# Fitting an antibody to the head-to-tail stopper

The binder covers the N-terminal loop of the head-to-tail stopper protein and the strands beside it, a surface that mixes acidic and hydrophobic side chains.

Target: MIDEAVLPHLVDVLTAGTRTDRYGNEVEDWASPSRQSARAWMQQQTSAEETDQRNAQIGEWTLICNPVDVDGNPLAVTGASRVEWNSSTFEVAGPAGPAWSPEELHHYEVRLRVVEG

Starting antibody Fv: VH: DVQLQESGPSLVKPSQTLSLTCSVTGDSSKIYYLSWIRKFPGNRLEYMGYVNRKGKARYNPSLKSRISITRDTSKNQYYLDLNSVTTEDTATYYCANGQMEYWGQGTLVTVSA VL: DIVLTQSPATLSVTPGNSVSLSCRASQSIYYLLHWYQQKSHESPRLLIKYASILESGIPSRFRGRGRGTRFRLSINSVETEDFGMYFCQQLFKFPFTFGGGTKLEIK

A model of the two together, with the target as the first chain:
Amino acid sequence: MIDEAVLPHLVDVLTAGTRTDRYGNEVEDWASPSRQSARAWMQQQTSAEETDQRNAQIGEWTLICNPVDVDGNPLAVTGASRVEWNSSTFEVAGPAGPAWSPEELHHYEVRLRVVEG
Amino acid sequence: DVQLQESGPSLVKPSQTLSLTCSVTGDSSKIYYLSWIRKFPGNRLEYMGYVNRKGKARYNPSLKSRISITRDTSKNQYYLDLNSVTTEDTATYYCANGQMEYWGQGTLVTVSA
Amino acid sequence: DIVLTQSPATLSVTPGNSVSLSCRASQSIYYLLHWYQQKSHESPRLLIKYASILESGIPSRFRGRGRGTRFRLSINSVETEDFGMYFCQQLFKFPFTFGGGTKLEIK
Repeated sequence: MIDEAVLPHLVDVLTAGTRTDRYGNEVEDWASPSRQSARAWMQQQTSAEETDQRNAQIGEWTLICNPVDVDGNPLAVTGASRVEWNSSTFEVAGPAGPAWSPEELHHYEVRLRVVEG
Repeated sequence: DVQLQESGPSLVKPSQTLSLTCSVTGDSSKIYYLSWIRKFPGNRLEYMGYVNRKGKARYNPSLKSRISITRDTSKNQYYLDLNSVTTEDTATYYCANGQMEYWGQGTLVTVSA
Repeated sequence: DIVLTQSPATLSVTPGNSVSLSCRASQSIYYLLHWYQQKSHESPRLLIKYASILESGIPSRFRGRGRGTRFRLSINSVETEDFGMYFCQQLFKFPFTFGGGTKLEIK
């Protein structure tokens, strides 16, 4: 795991709940997501500054975090995860990026995109 | 913004303890972890260790029996103690935050008889 | 400890030309590598975080790339203020070791 000394930010990682629609299908439910707080590094990508001046904060971001939350519970970041930080909500842009040491999951590197409201 | 400043003696005798202070001014909320790094003659950098505001510290194993990093939260000051110094401890000593975005100016400490 | 090997030790360049500096890790560190510049009588200055993320206030002529064991710092159109020492540092495993440095000097 990455030492916490180099992970200065506190984020929430959200996972959708599930609900049953009227046809009995299980679907995602974002009304009451589960939430885990984690120490992280959040960095806006420089290239996002070139896309739209009114939306300078909508650009791509990089999340770096450990596979454990602040309470010591296992944390998974997947393509379906959402992240909240600094009053913004982000979704995973592309595949989740697990990084391994020889015998264990070491950390995540994840590309994020700001969710439009 | 935040500023870091090292202070302490510039000359220490062998076998003594080298003691330095890092003073934090400005937006101290940007400093949760405080690191000590040193640069030897010949431009070799060594990461020495850190302490956080809660007093949790971690030390480079090469120094673990000689090093102590502490803090005084009421003064926004952080301290480095390095015991039993030799001439090989002659270096410029820096404090920096955990991400090493903010560095002090550095202080040269010479260990000489 | 993870060893970082920087090459070349010294790089002479005429201002206006482009250069590339190398940092090699003794094991995979993924992208957990920072780059620093240090000019004479100054403190280290963070340039690049996590192999490729440009620190705020650093000119866009600096570019980092790499993953795993091999990393490069590129400077497009070197300016006179760019001369000095460059260090890489790994953040994968404590202690956060540094490379031996590359000196960038005027040709």

Numbering is sequential along each chain. H: and L: mark the binder's heavy and light chains, and unprefixed residues are the target's. All structures and outcomes are computed, and none has been measured. Each round edits the template, the best design so far.

## Round 1

Q: The edits are H:tyrosine 33 to aspartate, L:leucine 32 to phenylalanine and L:phenylalanine 94 to aspartate. H:Tyr33 touches Glu4 and Ala5, L:Leu32 touches Ile2 and His107, and L:Phe94 grazes Asp3. Which is predicted to bind more tightly, variant or template?

A: The template, by far. The variant has no reliable pose, though acids placed near Asp3 and Glu4 may be repelled.

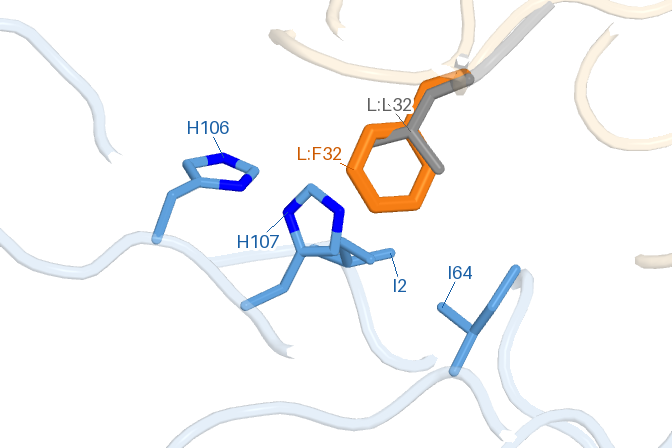
L:Leucine 32 (gray) to phenylalanine (orange), overlaid on the template's pose, with target Ile2, Ile64 and His107 in blue. Throughout, dashed lines are the polar contacts of just the one model drawn; the text counts only contacts that most of the models share.

## Round 2

Q: H:Tyr50 hydrogen-bonds to Asp3 and touches Ala5. Does H:tyrosine 50 to arginine make a weaker or stronger predicted partner?

A: Stronger, it appears, and this becomes the template. Arginine forms a salt bridge with Asp3 and still touches Ala5, while L:Phe94 settles against Asp3. Charge pairing probably helps in this setting.

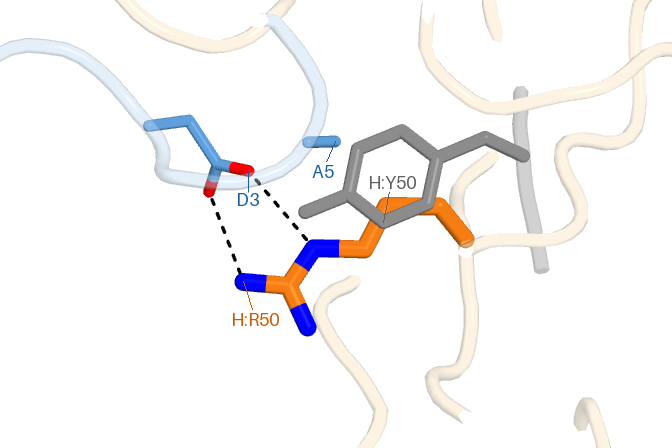
H:Tyrosine 50 to arginine, beside Asp3 and Ala5.

## Round 3

Q: The edits are H:arginine 50 to tyrosine, H:glutamine 99 to arginine and L:isoleucine 53 to valine. H:Arg50 pairs with Asp3, H:Gln99 bonds to Val6's backbone and touches Pro8, and L:Ile53 meets Gln43. What is the predicted effect on binding?

A: Negative. H:Tyr50 gives up the salt bridge, H:Arg99 keeps only Pro8, and L:Val53 still meets Gln43. A charge may suit the nonpolar Val6 and Pro8 poorly.

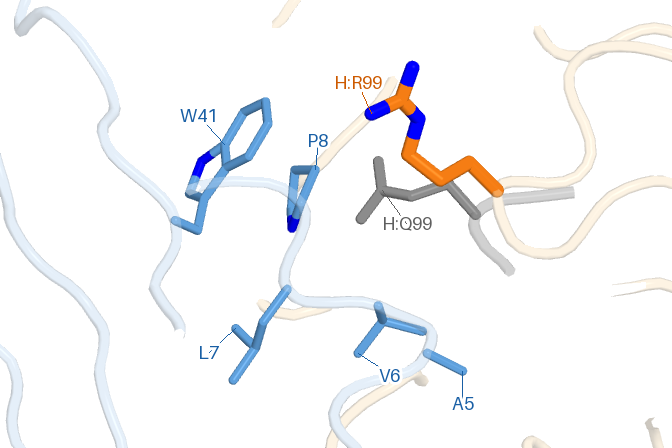
H:Glutamine 99 to arginine, near Val6, Pro8 and Trp41.

## Round 4

Q: H:Arg50 and H:Arg58 pair with Asp3. L:Phe92 lies against Ser101, His106 and His107, its backbone bonded to His106. What net effect is expected from H:arginine 50 to tyrosine, H:arginine 58 to lysine and L:phenylalanine 92 to alanine?

A: A net loss in binding. H:Lys58 keeps its salt bridge, but H:Tyr50 substitutes a hydrogen bond and L:Ala92 only brushes Met1 and His106. The cost may be shared.

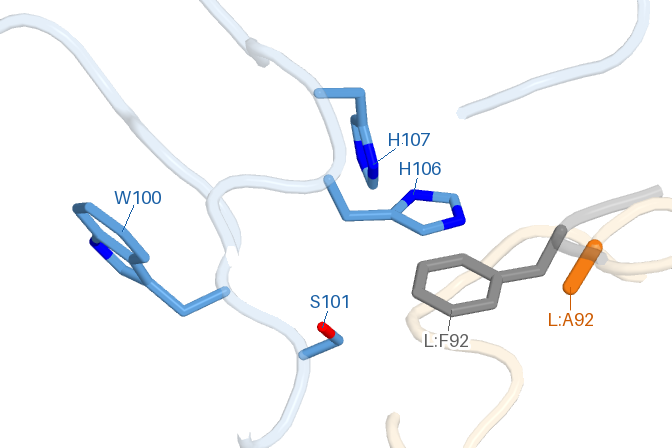
L:Phenylalanine 92 to alanine, near Ser101, His106 and His107.

## Round 5

Q: H:Gln99 touches Val6 and Pro8, L:Tyr31 touches Ile64 and Glu109, and L:Phe92 rests on His106. Do H:glutamine 99 to proline, L:tyrosine 31 to serine and L:phenylalanine 92 to alanine make the modelled association less stable?

A: No, stability is about the same, and the template stays. The pose shifts, with H:Pro99 against Val6 and Pro8. New hydrogen bonds, L:Ser31 to Glu109 and L:Lys49 to Gln43, may offset the lost aromatic packing.

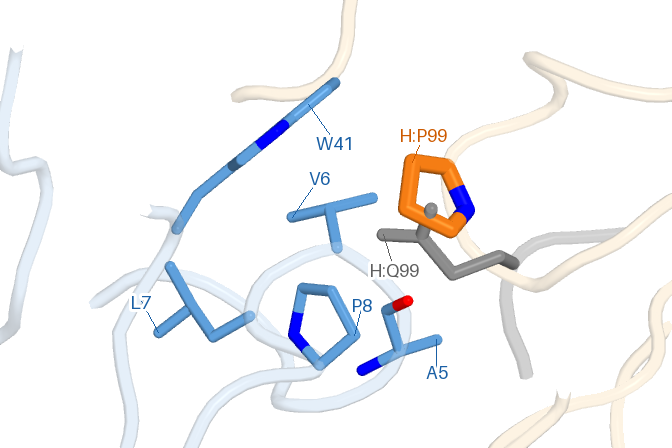
H:Glutamine 99 to proline, near Val6 and Pro8.

## Round 6

Q: The edits are H:arginine 58 to lysine, L:leucine 32 to asparagine and L:phenylalanine 92 to alanine, at contacts with Asp3, Ile2 and His106 respectively. How should predicted binding rank against the template?

A: Far below it. No dependable pose emerges to explain this, but polar asparagine may be a poor neighbor for Ile2.

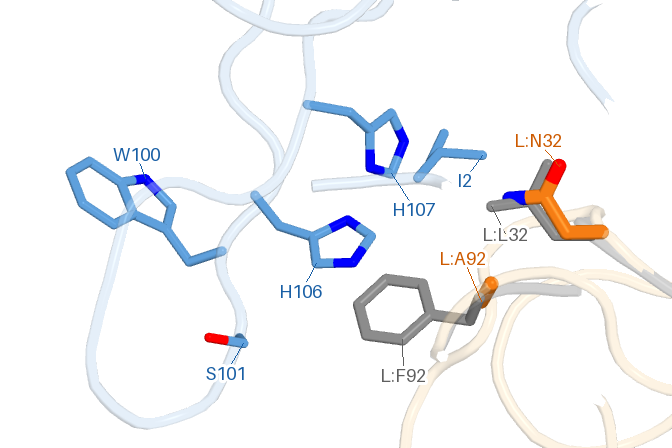
L:Phenylalanine 92 to alanine and L:leucine 32 to asparagine, overlaid on the template's pose near Ile2 and His106.

## Round 7

Q: L:Tyr31 touches Ile64 and Glu109, L:Ile53 touches Gln43, and L:Phe92 bonds to His106. After L:tyrosine 31 to tryptophan, L:isoleucine 53 to arginine and L:phenylalanine 92 to leucine, which design is expected to bind more tightly?

A: The template, by a wide margin. L:Trp31 adds Trp41, Thr62 and a bond to Glu109, yet L:Arg53 scarcely reaches Gln43, L:Leu92 loses the backbone bond, and H:Gln99 leaves Val6. The bulky tryptophan may gain contacts at its neighbors' expense.

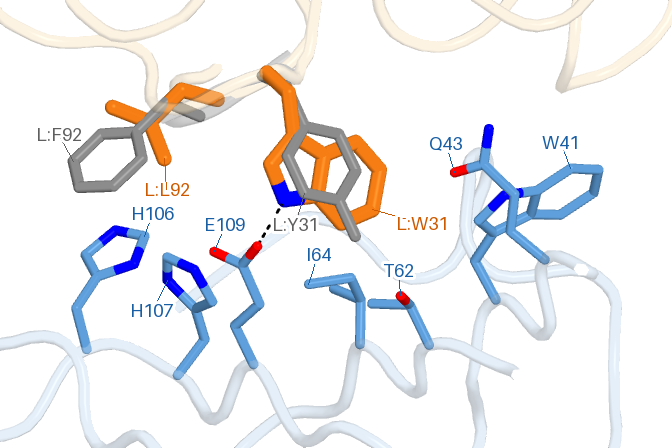
L:Tyrosine 31 to tryptophan and L:phenylalanine 92 to leucine, near Trp41, Ile64, His106 and Glu109.

## Round 8

Q: H:Tyr32 has no lasting contact, L:Tyr30 touches Ala99 and His107 and bonds to Trp100's backbone, and L:Leu91 touches Val6. Do H:tyrosine 32 to phenylalanine, L:tyrosine 30 to arginine and L:leucine 91 to phenylalanine give a weaker or stronger predicted partner?

A: Apparently neither, so the template stays. L:Arg30 keeps Ala99 and pairs with Glu109, perhaps balancing the lost bond. H:Phe32 stays clear of the target, and L:Phe91 still meets Val6.

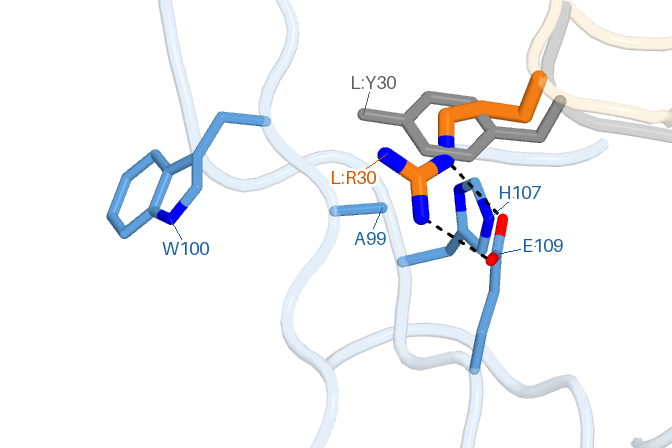
L:Tyrosine 30 to arginine, near Ala99, Trp100 and Glu109.

## Round 9

Q: H:Tyr33 bonds to Glu4 and touches Ala5, H:Gln99 meets Val6 and Pro8, and L:Ile53 meets Gln43. What is the computed effect on binding of H:tyrosine 33 to valine, H:glutamine 99 to phenylalanine and L:isoleucine 53 to phenylalanine?

A: Positive, and all three carry forward. Both new rings reach Trp41, H:Phe99 bonds backbone to backbone with Ala5, and H:Val33 keeps Ala5. H:Tyr32 now engages Ala5 and Leu7. Burying Trp41 plausibly helps, though no edit is isolated.

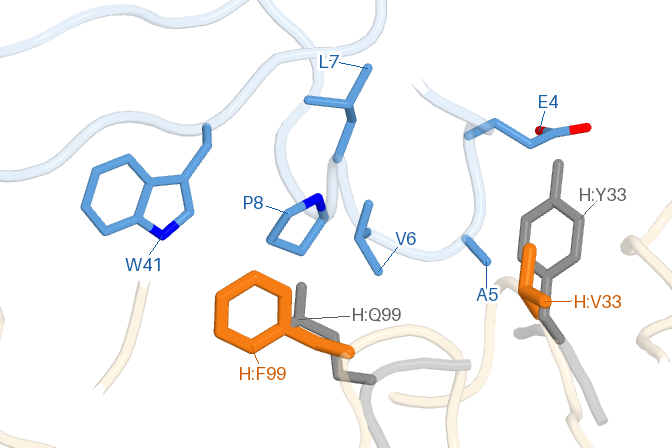
H:Glutamine 99 to phenylalanine and H:tyrosine 33 to valine, near Ala5, Val6, Pro8 and Trp41.

## Round 10

Q: H:Arg50 now pairs with Asp3 and Glu4. What is the predicted net effect on binding of H:arginine 50 to tyrosine alone?

A: Essentially none, and arginine stays. Tyrosine hydrogen-bonds to Asp3 and lies against it and Ala5. Arginine's earlier advantage seems to depend on the surrounding residues.

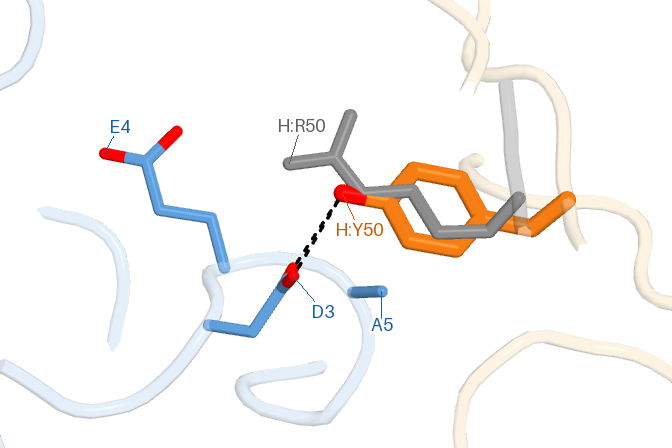
H:Arginine 50 to tyrosine, beside Asp3, Glu4 and Ala5.

## Round 11

Q: H:Gly98 grazes Ala5 and Val6, L:Tyr31 touches Ile64 and Glu109, and L:Phe92 holds His106. Do H:glycine 98 to aspartate, L:tyrosine 31 to leucine and L:phenylalanine 92 to serine destabilize the modelled association?

A: Yes, greatly. L:Leu31 keeps the same partners, but L:Ser92 only skims Met1 and His106, and H:Tyr32 moves from Ala5 and Leu7 to Glu4. H:Asp98 brings a charge beside nonpolar Ala5 and Pro8, which may be costly.

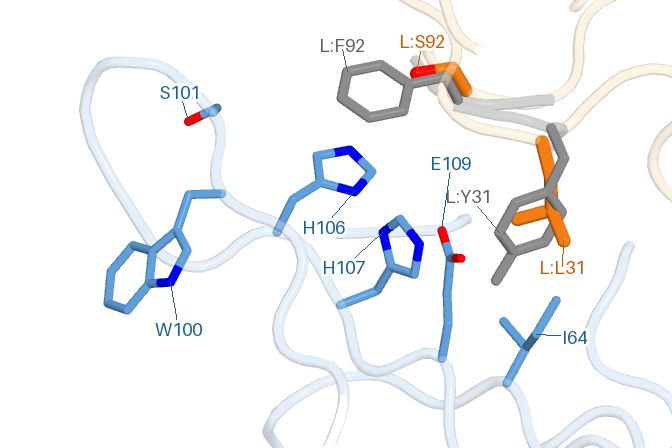
L:Tyrosine 31 to leucine and L:phenylalanine 92 to serine, near Ile64, His106 and Glu109.

## Round 12

Q: H:Arg50 pairs with Asp3 and Glu4, L:Leu32 touches Ile2, and L:Leu91 touches Val6. Where does predicted binding rank after H:arginine 50 to methionine, L:leucine 32 to serine and L:leucine 91 to isoleucine?

A: Far below the template. The variant cannot be placed reliably, so the cause is uncertain. Methionine offers the acids little, and serine offers Ile2 little nonpolar surface.

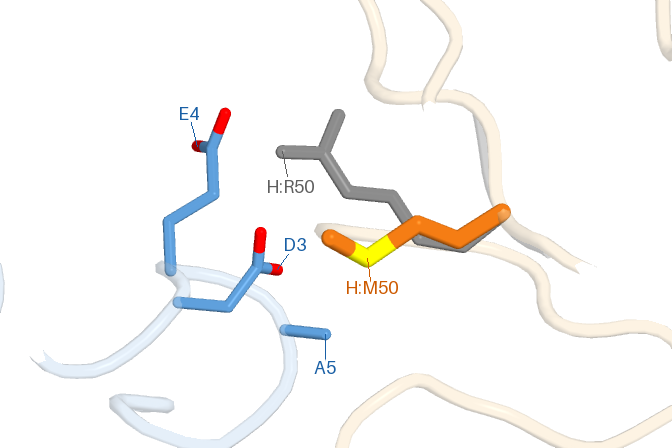
H:Arginine 50 to methionine, overlaid on the template's pose near Asp3 and Glu4.

## Round 13

Q: The edits are H:arginine 50 to lysine, H:glycine 98 to tryptophan and L:tyrosine 50 to asparagine. H:Arg50 meets Asp3 and Glu4, H:Gly98 grazes Ala5 and Val6, and L:Tyr50 bonds to Val6's backbone while touching Trp41 and Ile64. Which design is predicted to bind more tightly?

A: The template, by far. The variant yields no trustworthy pose. Tryptophan may crowd the target's loop, and asparagine probably cannot span tyrosine's contacts.

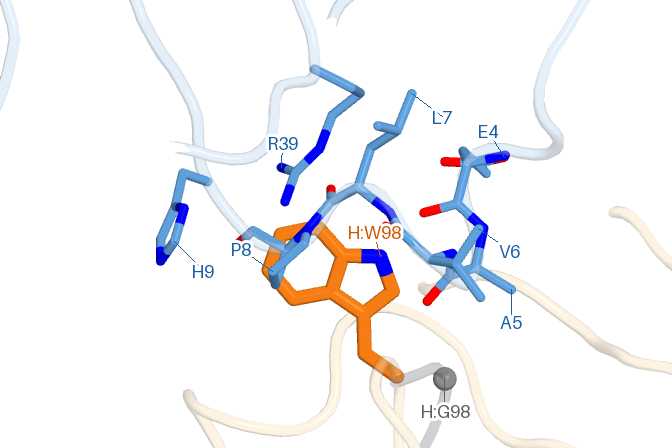
H:Glycine 98 to tryptophan, overlaid on the template's pose near Ala5, Val6 and Pro8.

## Round 14

Q: H:Phe99 touches Val6, Pro8 and Trp41, L:Leu32 touches Ile2, and L:Phe92 holds His106. Is the expected partner weaker or stronger with H:phenylalanine 99 to leucine, L:leucine 32 to asparagine and L:phenylalanine 92 to leucine?

A: Much weaker, it appears. H:Leu99 loses Trp41, both new leucines lack the former backbone bonds, and L:Asn32 merely brushes Ile2 and nearby residues. Lost hydrophobic packing there is a plausible contributor.

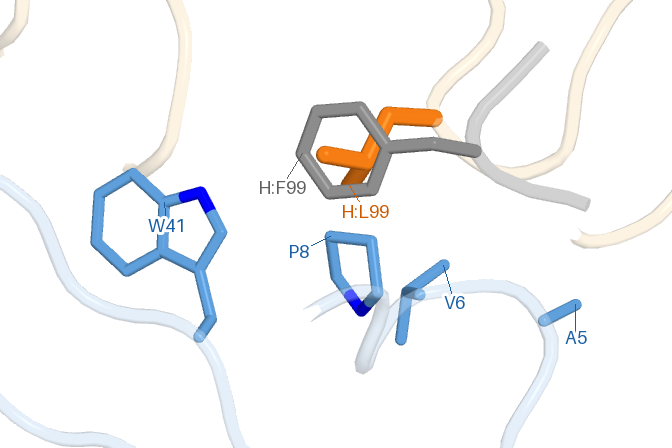
H:Phenylalanine 99 to leucine, near Val6, Pro8 and Trp41.

## Round 15

Q: H:Tyr32 touches Ala5, Leu7 and Pro8, H:Asn52 bonds to Glu4, and L:Tyr31 touches Ile64 and Glu109. How do H:tyrosine 32 to histidine, H:asparagine 52 to threonine and L:tyrosine 31 to valine affect predicted binding?

A: Positively, and this becomes the template. H:His32 and L:Val31 hardly touch the target, and H:Thr52 rests on Glu4 without the bond, so their contacts do not explain the gain. Smaller residues may let neighbors settle, as L:Leu32 gains Ile64 and L:Phe53 gains Thr62.

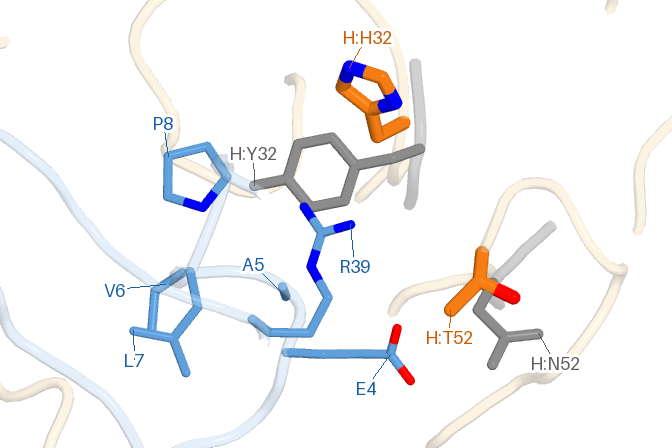
H:Tyrosine 32 to histidine and H:asparagine 52 to threonine, near Glu4, Ala5 and Pro8.

## Round 16

Q: H:Arg50 pairs with Asp3, L:Leu32 sits against Ile2, Ile64 and His107, and L:Phe92 holds His106. What net effect is computed for H:arginine 50 to tyrosine, L:leucine 32 to asparagine and L:phenylalanine 92 to alanine?

A: A large loss in binding. H:Tyr50 bonds to Asp3, but L:Asn32 and L:Ala92 make no lasting contact, and bonds to the Ala5 and Trp100 backbones disappear. Poorer light-chain packing probably loosens the wider interface.

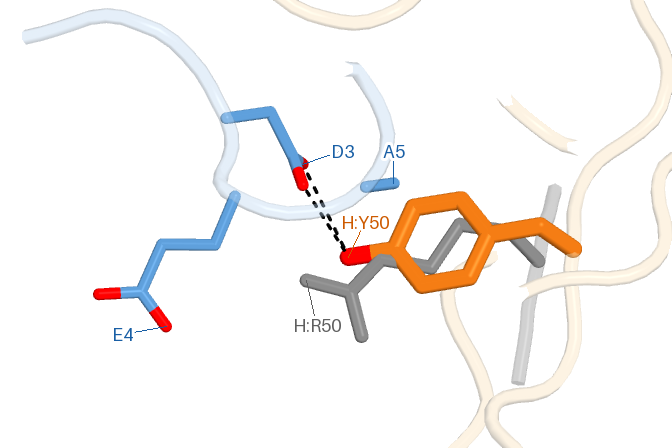
H:Arginine 50 to tyrosine, near Asp3 and Ala5.

## Round 17

Q: H:Phe99 bonds to Ala5's backbone and touches Val6, Pro8 and Trp41. Does H:phenylalanine 99 to leucine alone make the modelled association less stable?

A: No, it is about the same, and the template stays. Leucine keeps only Val6 and Pro8, which apparently suffices. This points toward the light-chain edits as the source of round 14's loss.

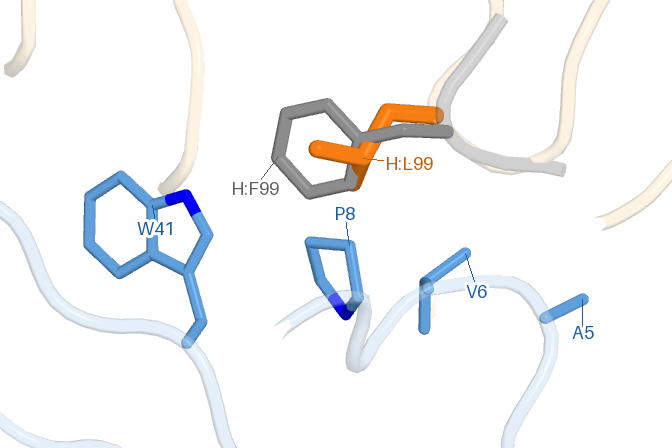
H:Phenylalanine 99 to leucine, beside Ala5, Val6, Pro8 and Trp41.

## What the predictions favor

The best design comes from round 15 and carries the edits of rounds 2, 9 and 15. Its predicted binding is far better than the starting design's, and its interface is modelled with confidence.

Final design: VH: DVQLQESGPSLVKPSQTLSLTCSVTGDSSKIHVLSWIRKFPGNRLEYMGRVTRKGKARYNPSLKSRISITRDTSKNQYYLDLNSVTTEDTATYYCANGFMEYWGQGTLVTVSA VL: DIVLTQSPATLSVTPGNSVSLSCRASQSIYVLLHWYQQKSHESPRLLIKYASFLESGIPSRFRGRGRGTRFRLSINSVETEDFGMYFCQQLFKFPFTFGGGTKLEIK

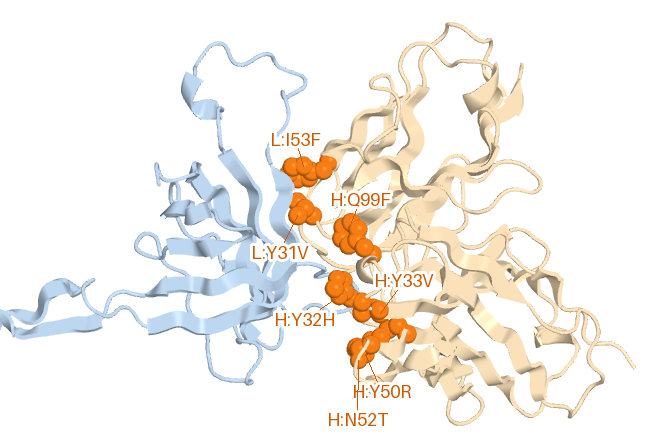
The final complex, with the target pale blue, the binder pale orange and side chains that differ from the start as orange spheres.

Around Asp3, the predictions favor positive or hydrogen-bonding partners, here H:Arg50 and H:Arg58, although H:Tyr50 does as well in one later template. In the final model, framework residue L:Arg67 similarly pairs with Glu109.

Over Val6, Pro8 and Trp41, they favor hydrophobic cover: phenylalanine or leucine at H:99, alongside L:Phe53 and L:Tyr50, which also bonds to Val6's backbone. L:Leu32 fits against Ile2, Ile64 and His107, flanked by L:Tyr30 on Trp100 and L:Phe92 on His106. Smaller side chains are accommodated at H:33 and L:31.

The predictions argue most consistently against replacing L:Leu32, since every such variant fares far worse, though always with other edits present. With the same caveat, they disfavor bulk or charge at H:Gly98, acids facing the acidic N-terminal loop, and most combinations that shrink L:Phe92.